User: The target is ribosome-binding factor A: MAARPMHANPDLAGIWEKPRRRPARVADTIKTEIALLLLRKIKDPRLTQVTITNVSVTDDLAMARVFYSVYEDAAAEEAGQGLLKATGFIRSHLAHVLSMRHVPKLLFLYDESLRRQADMERLFHEIEQEDGSKTD

The starting minibinder is: QSYLERLIDFLKRIVDRLVEQGLISESLAEKFKEIIEKLKYEDFQTVLLKMLRVAKKELSSNEAYRVANMIADAYVKFMEANAQ

Expert: All structures and binding effects here are computed, not measured.

User: Could the mutations F44M, Y65M and R66F cost the binder some of its grip?

Expert: Yes, the predicted grip loosens greatly. Originally, binder F44 rests on target L107 and R66 on target E112, while Y65 lies against target A76, Y110 and E112 and hydrogen-bonds to the E77 backbone. The variant has no reliable pose, so the damage cannot be apportioned.

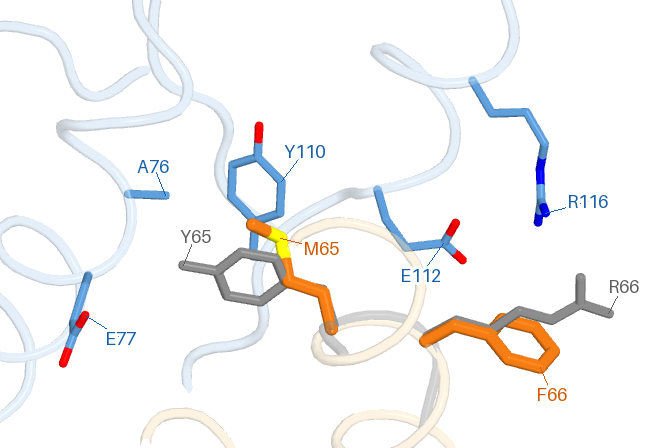
Y65M and R66F overlaid on the earlier pose near target Y110 and E112, with old side chains gray, new ones orange and target residues blue. Throughout, dashed lines are the polar contacts of just the one model drawn; the text goes by what most predictions agree on, which may be fewer bonds.

User: Give a verdict on Y65D, N69H and E80H: tighter, looser or the same?

Expert: Much looser, by prediction, with no dependable placement. Aspartate replaces Y65's ring with negative charge near target E77 and E112, plausibly repelling them. Also at risk are N69's hydrogen bond to the target Y110 backbone and E80's contact with target T58.

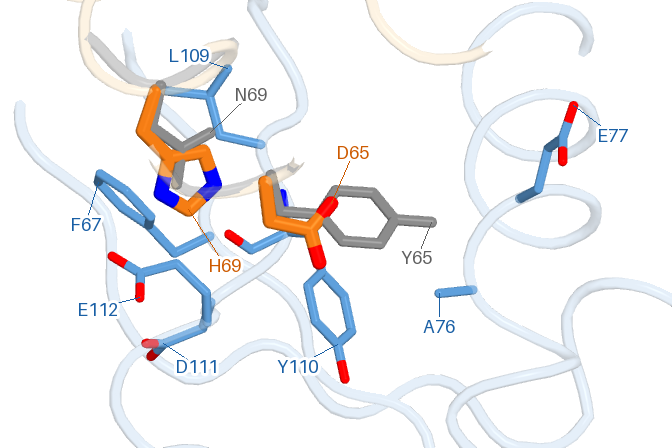
N69H and Y65D on the earlier pose, near target E77, Y110 and E112.

User: Weaker or stronger with R53I, Y65M, D73H and Y75I?

Expert: Far weaker, as modelled. Binder R53 and D73 form salt bridges with target E77 and R65 respectively, and Y75 meets target M63. The variant gives up both charges and both aromatic rings, and its pose is uncertain.

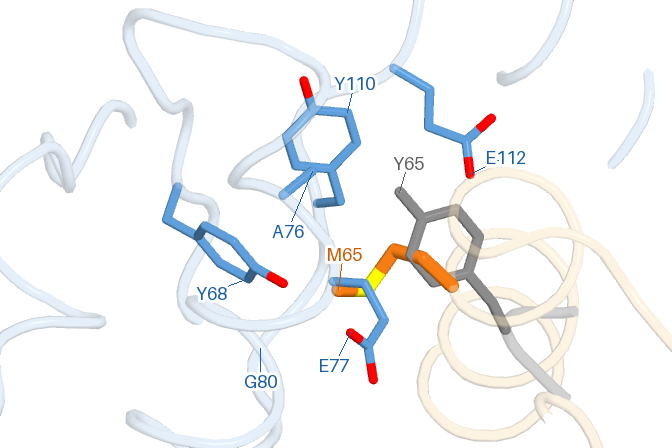
Y65M beside target A76, Y110 and E112.

User: What is the net effect of L49M, K56R, Y65F and R66E?

Expert: A predicted loss in binding. Beforehand, L49 touches target L84 and K56 pairs with target E77. Losing Y65's hydroxyl or putting glutamate beside target E112 might hurt, but no trustworthy pose settles it.

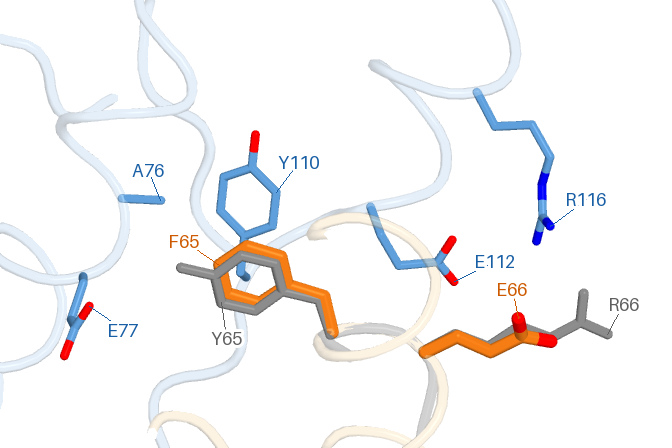
Y65F and R66E on the earlier pose, near target E77 and E112.

User: Could A83K loosen the grip?

Expert: No, the predicted grip stays about the same. In this loop, alanine grazes target D60 and lysine makes fuller contact, apparently without benefit. The starting design remains the running best.

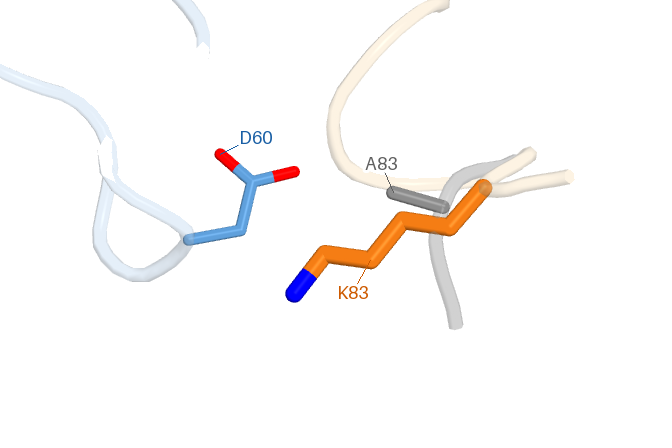
A83K near target D60, with the old binder laid onto the new pose.

User: Tighter, looser or the same with L48A, L49I, Y65T and D73A?

Expert: Much looser in the prediction, which finds no convincing pose. Alanine cannot keep binder D73's bridge to target R65, and threonine is probably too short to replace Y65's ring. L48, which skims target L107 and L109, also shrinks.

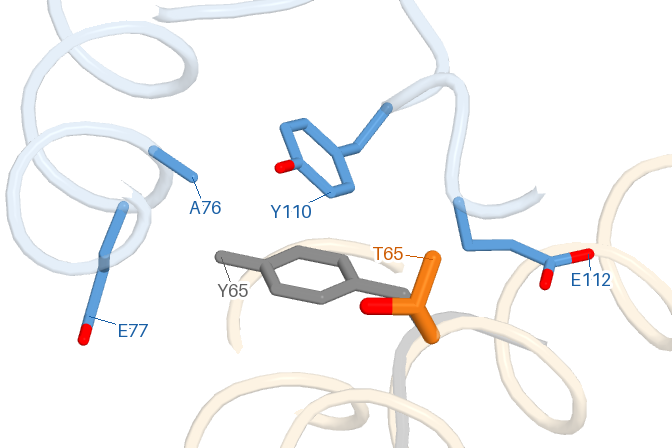
Y65T on the earlier pose, near target A76 and Y110.

User: Weaker or stronger with L49M, R53K and N62L?

Expert: Stronger, by prediction, making this the running best. On helix 3, flexible M49 lies against target G80 and Q81, whereas leucine meets L84. K53 drops arginine's bridge to target E77, and L62 trades contact with target R115 for a brush with E112. Methionine may fit the target helix better, but its contribution is not isolated.

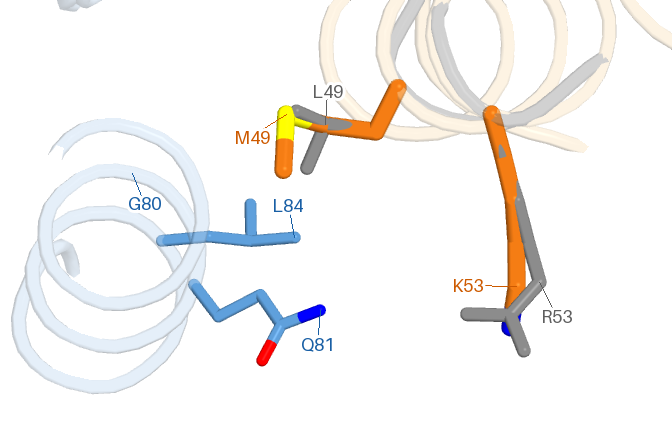
L49M and R53K near target G80, Q81 and L84, with the old binder laid onto the new pose.

User: What is the net effect of adding L18M, Q21W and N69D?

Expert: A large predicted loss, leaving the pose unresolved. L18 and Q21, on helix 1, only graze target L123 and E126. N69 bonds to the target Y110 backbone, so a possible cause is that aspartate lacks asparagine's hydrogen-bond donor.

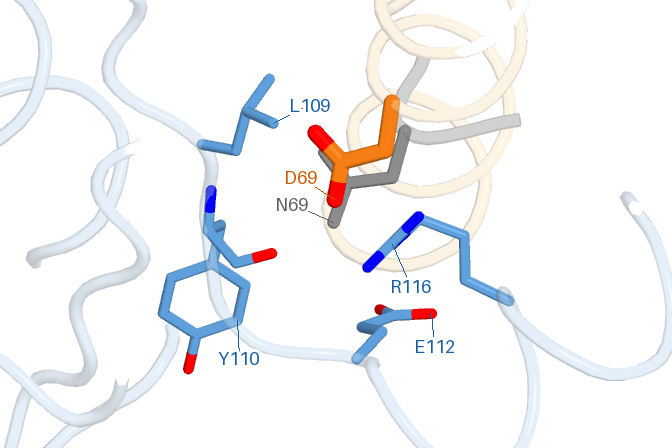
N69D beside target Y110 and E112.

User: Could R17E, Q45I, K56E and M70K cost some grip?

Expert: Yes, the modelled grip loosens sharply, and no clear pose emerges. Charge reversals threaten the bridges from R17 to target E130 and K56 to target E77. Isoleucine lacks Q45's amide for bonding to the target F108 backbone, and lysine brings charge where M70 meets target M120.

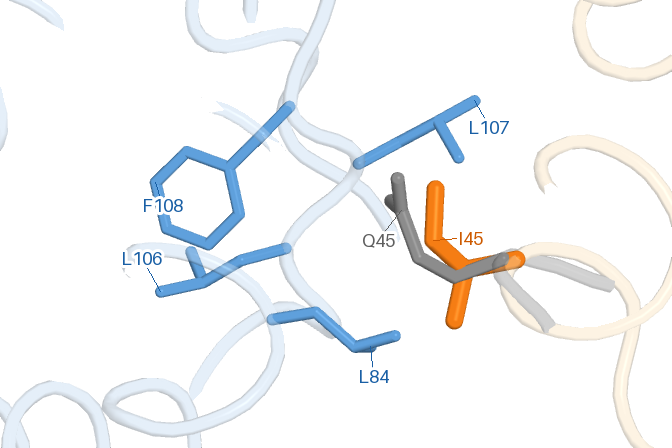
Q45I on the earlier pose, near target L84, L107 and F108.

User: What is the verdict on K56V alone?

Expert: Looser, as predicted. Short, uncharged valine loses lysine's salt bridge to target E77 and finds no lasting replacement, suggesting that this helix 3 charge pair matters.

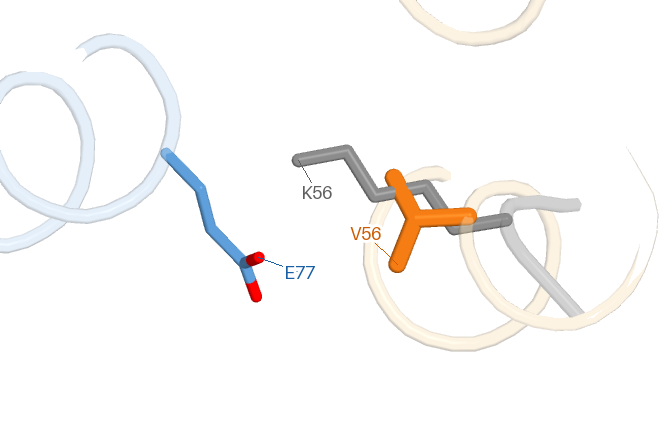
K56V beside target E77.

User: Weaker or stronger with M70P, D73E and M79E?

Expert: Weaker, by prediction. P70 loses methionine's contact with target M120, and proline may distort helix 4. E73 keeps the bridge to target R65, while E79 stays against target M63 and adds a bridge to K105. These pairings and some repacking elsewhere apparently cannot compensate.

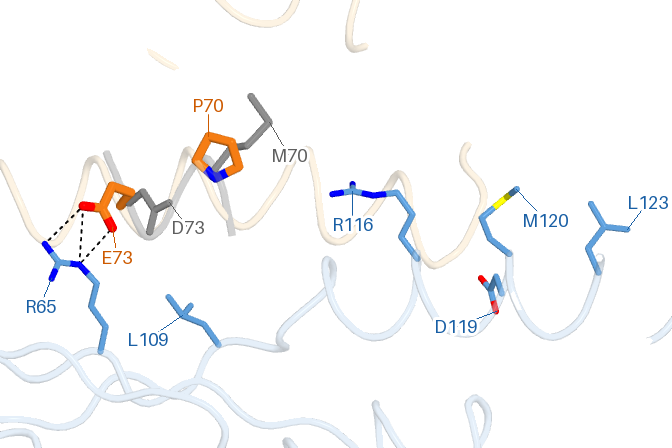
D73E and M70P near target R65 and M120.

User: What is the net effect of L39I?

Expert: A predicted gain, so it joins the running best. Neither side chain on helix 2 holds a target contact. Elsewhere, M49 gains target L84, and E80 bonds to the target D59 backbone despite their like charges. The effect may be indirect; the contacts leave its cause unclear.

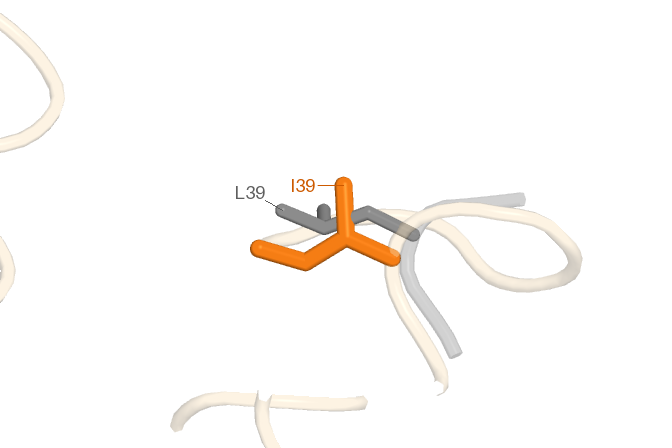
L39I, with no target residue close enough to draw.

User: Could Q45W, Y65W, R66Y and V76E loosen the grip?

Expert: Yes, the predicted grip loosens greatly, with no reliable pose. Bulky tryptophans may disrupt the bonds from Q45 and Y65 to the target backbone. Tyrosine cannot keep R66's bridge to target D119, and glutamate adds charge where V76 nestles against target M63 and R65.

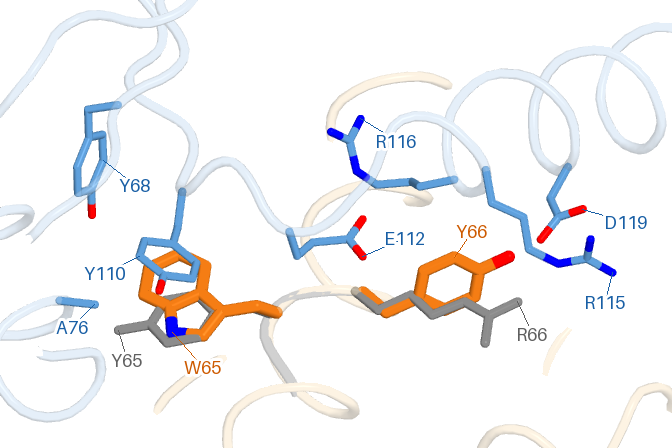
R66Y and Y65W on the earlier pose, near target Y110, E112 and D119.

User: Tighter, looser or the same with S61E?

Expert: Looser, as modelled. Serine, on helix 4, has no stable target partner; glutamate brushes target D73, and the pose shifts. Repulsion between the acids is possible, but so faint a contact is thin evidence.

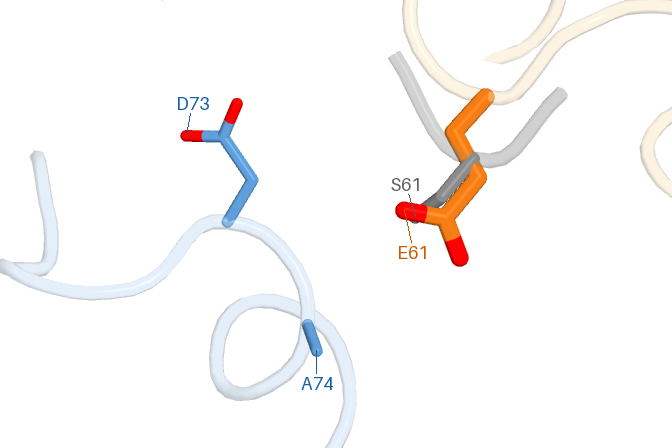
S61E near target D73 and A74.

User: Weaker or stronger with A72K?

Expert: Far weaker, by prediction, and the binder cannot be placed reliably. Alanine on helix 4 sits against target L109, a hydrophobic spot that probably cannot accommodate a long, charged lysine.

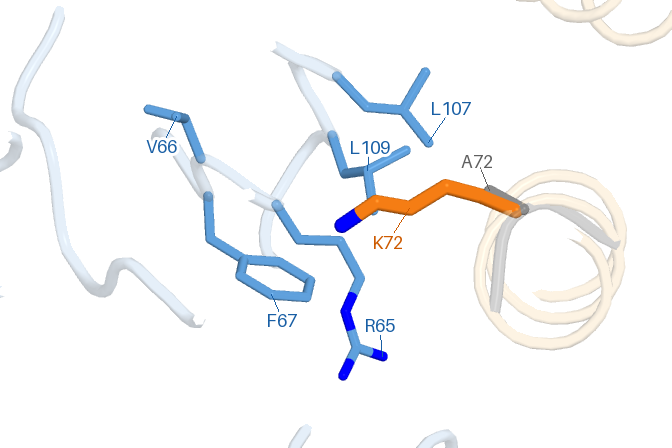
A72K on the earlier pose, near target F67, L107 and L109.

User: What is the net effect of R13M, R17N and N69Y?

Expert: A large predicted loss. Helix 1 loses its arginine bridges to target E126, E130 and D131. Y69 keeps the bond to the target Y110 backbone but presses on L109 and Y110 instead of R116. The pose shifts, separating Y65 from target A76 and E77, and R66 from target E112, perhaps because the larger ring displaces helix 4.

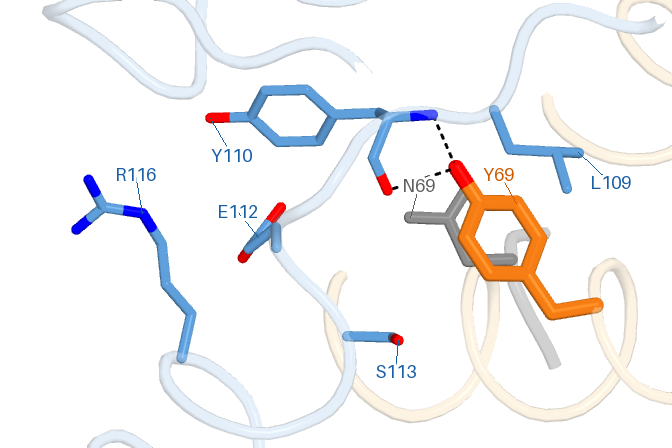
N69Y beside target L109, Y110 and R116.

User: Could R13E, F32L, S61E and K77D cost some grip?

Expert: No, the predicted grip tightens greatly, and all four enter the running best. The contacts do not explain it: E13 loses the bridges to target E130 and D131, D77 leaves target E121 and F124, and position 32 has no steady partner either way. E61 again grazes target D73, so a mutation unfavorable alone can belong to a favorable combination.

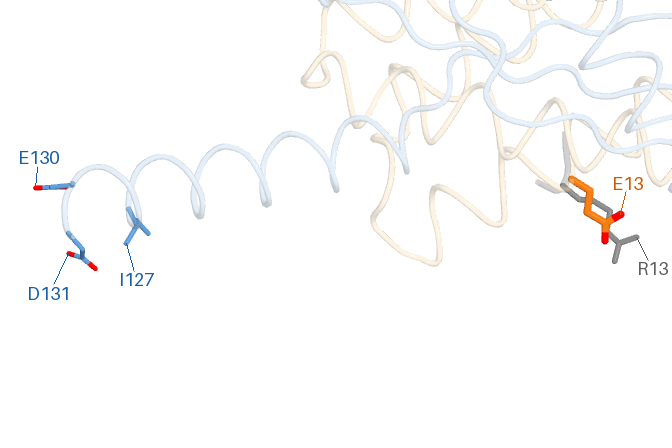
R13E near target E130 and D131.

User: What is the verdict on D43R, L48H, E63P and Y65F?

Expert: Much looser, by prediction. In a binder loop, R43 loses aspartate's bridge to target K105 and merely skims L84. Polar H48 presses on target L109, which leucine only brushes. F65 keeps target A76 and Y110 but loses E112, while P63 contacts nothing steadily and may strain helix 4. Any of these could contribute.

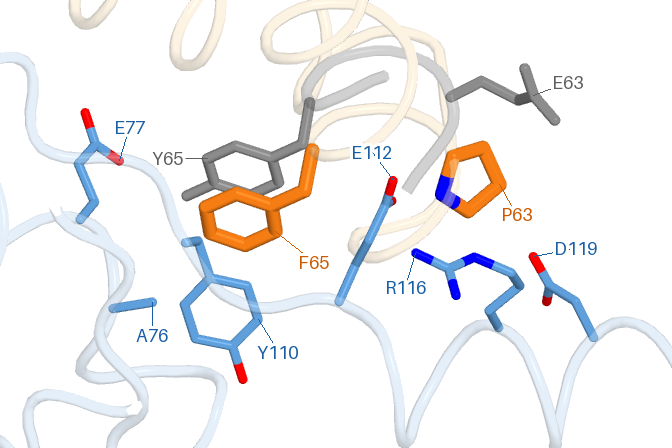
Y65F and E63P with target A76, Y110 and E112.

User: Weaker or stronger with D43G, F44Y, L48V and V76E?

Expert: Far weaker, as computed, with the pose uncertain. Glycine cannot bridge to target K105, and F44Y and L48V alter the hydrophobic surface facing target L107. V76E again puts charge beside target M63.

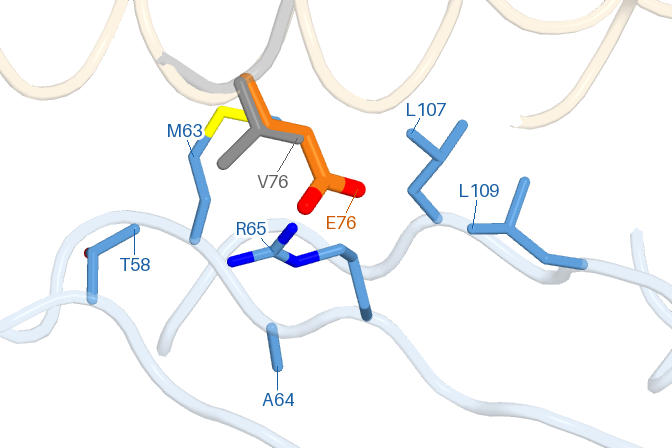
V76E on the earlier pose, near target M63 and R65.

User: Which design is best overall, and what does this target want?

Expert: The best carries R13E, F32L, L39I, L49M, R53K, S61E, N62L and K77D, and is predicted to bind far better than the start: QSYLERLIDFLKEIVDRLVEQGLISESLAEKLKEIIEKIKYEDFQTVLMKMLKVAKKELSELEAYRVANMIADAYVDFMEANAQ

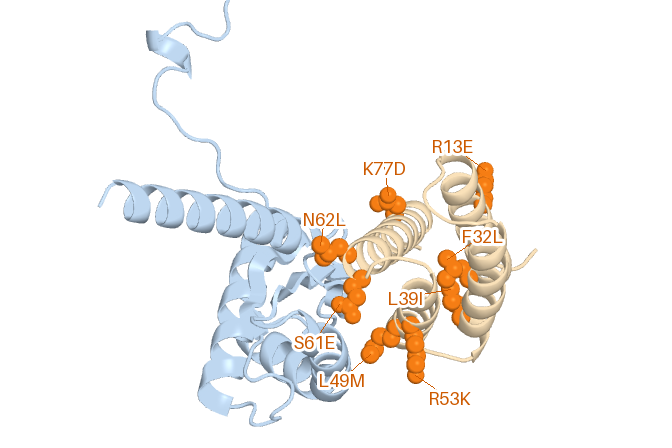
The final complex, with the target pale blue, the binder pale orange and side chains differing from the start as orange spheres.

The predictions favor an interface carried by binder helices 3 and 4. Hydrophobic side chains supply the packing: F44 on target L107, M49 on target G80, Q81 and L84, small A72 on target L109, and Y75, V76 and M79 around target M63. Tyrosine suits position 65, against target A76, Y110 and E112, while the amides of Q45 and N69 bond to the target backbone at F108 and Y110. Complementary charges pair binder K56 with target E77, binder D43 with target K105, and binder D73 with target R65.

The clearest things to avoid are a long, charged residue at binder position 72 and losing the positive charge at 56. The predictions also disfavor replacing Q45, Y65 or N69, putting glutamate at 76, or adding proline to helix 4, although that evidence comes only from combined mutations.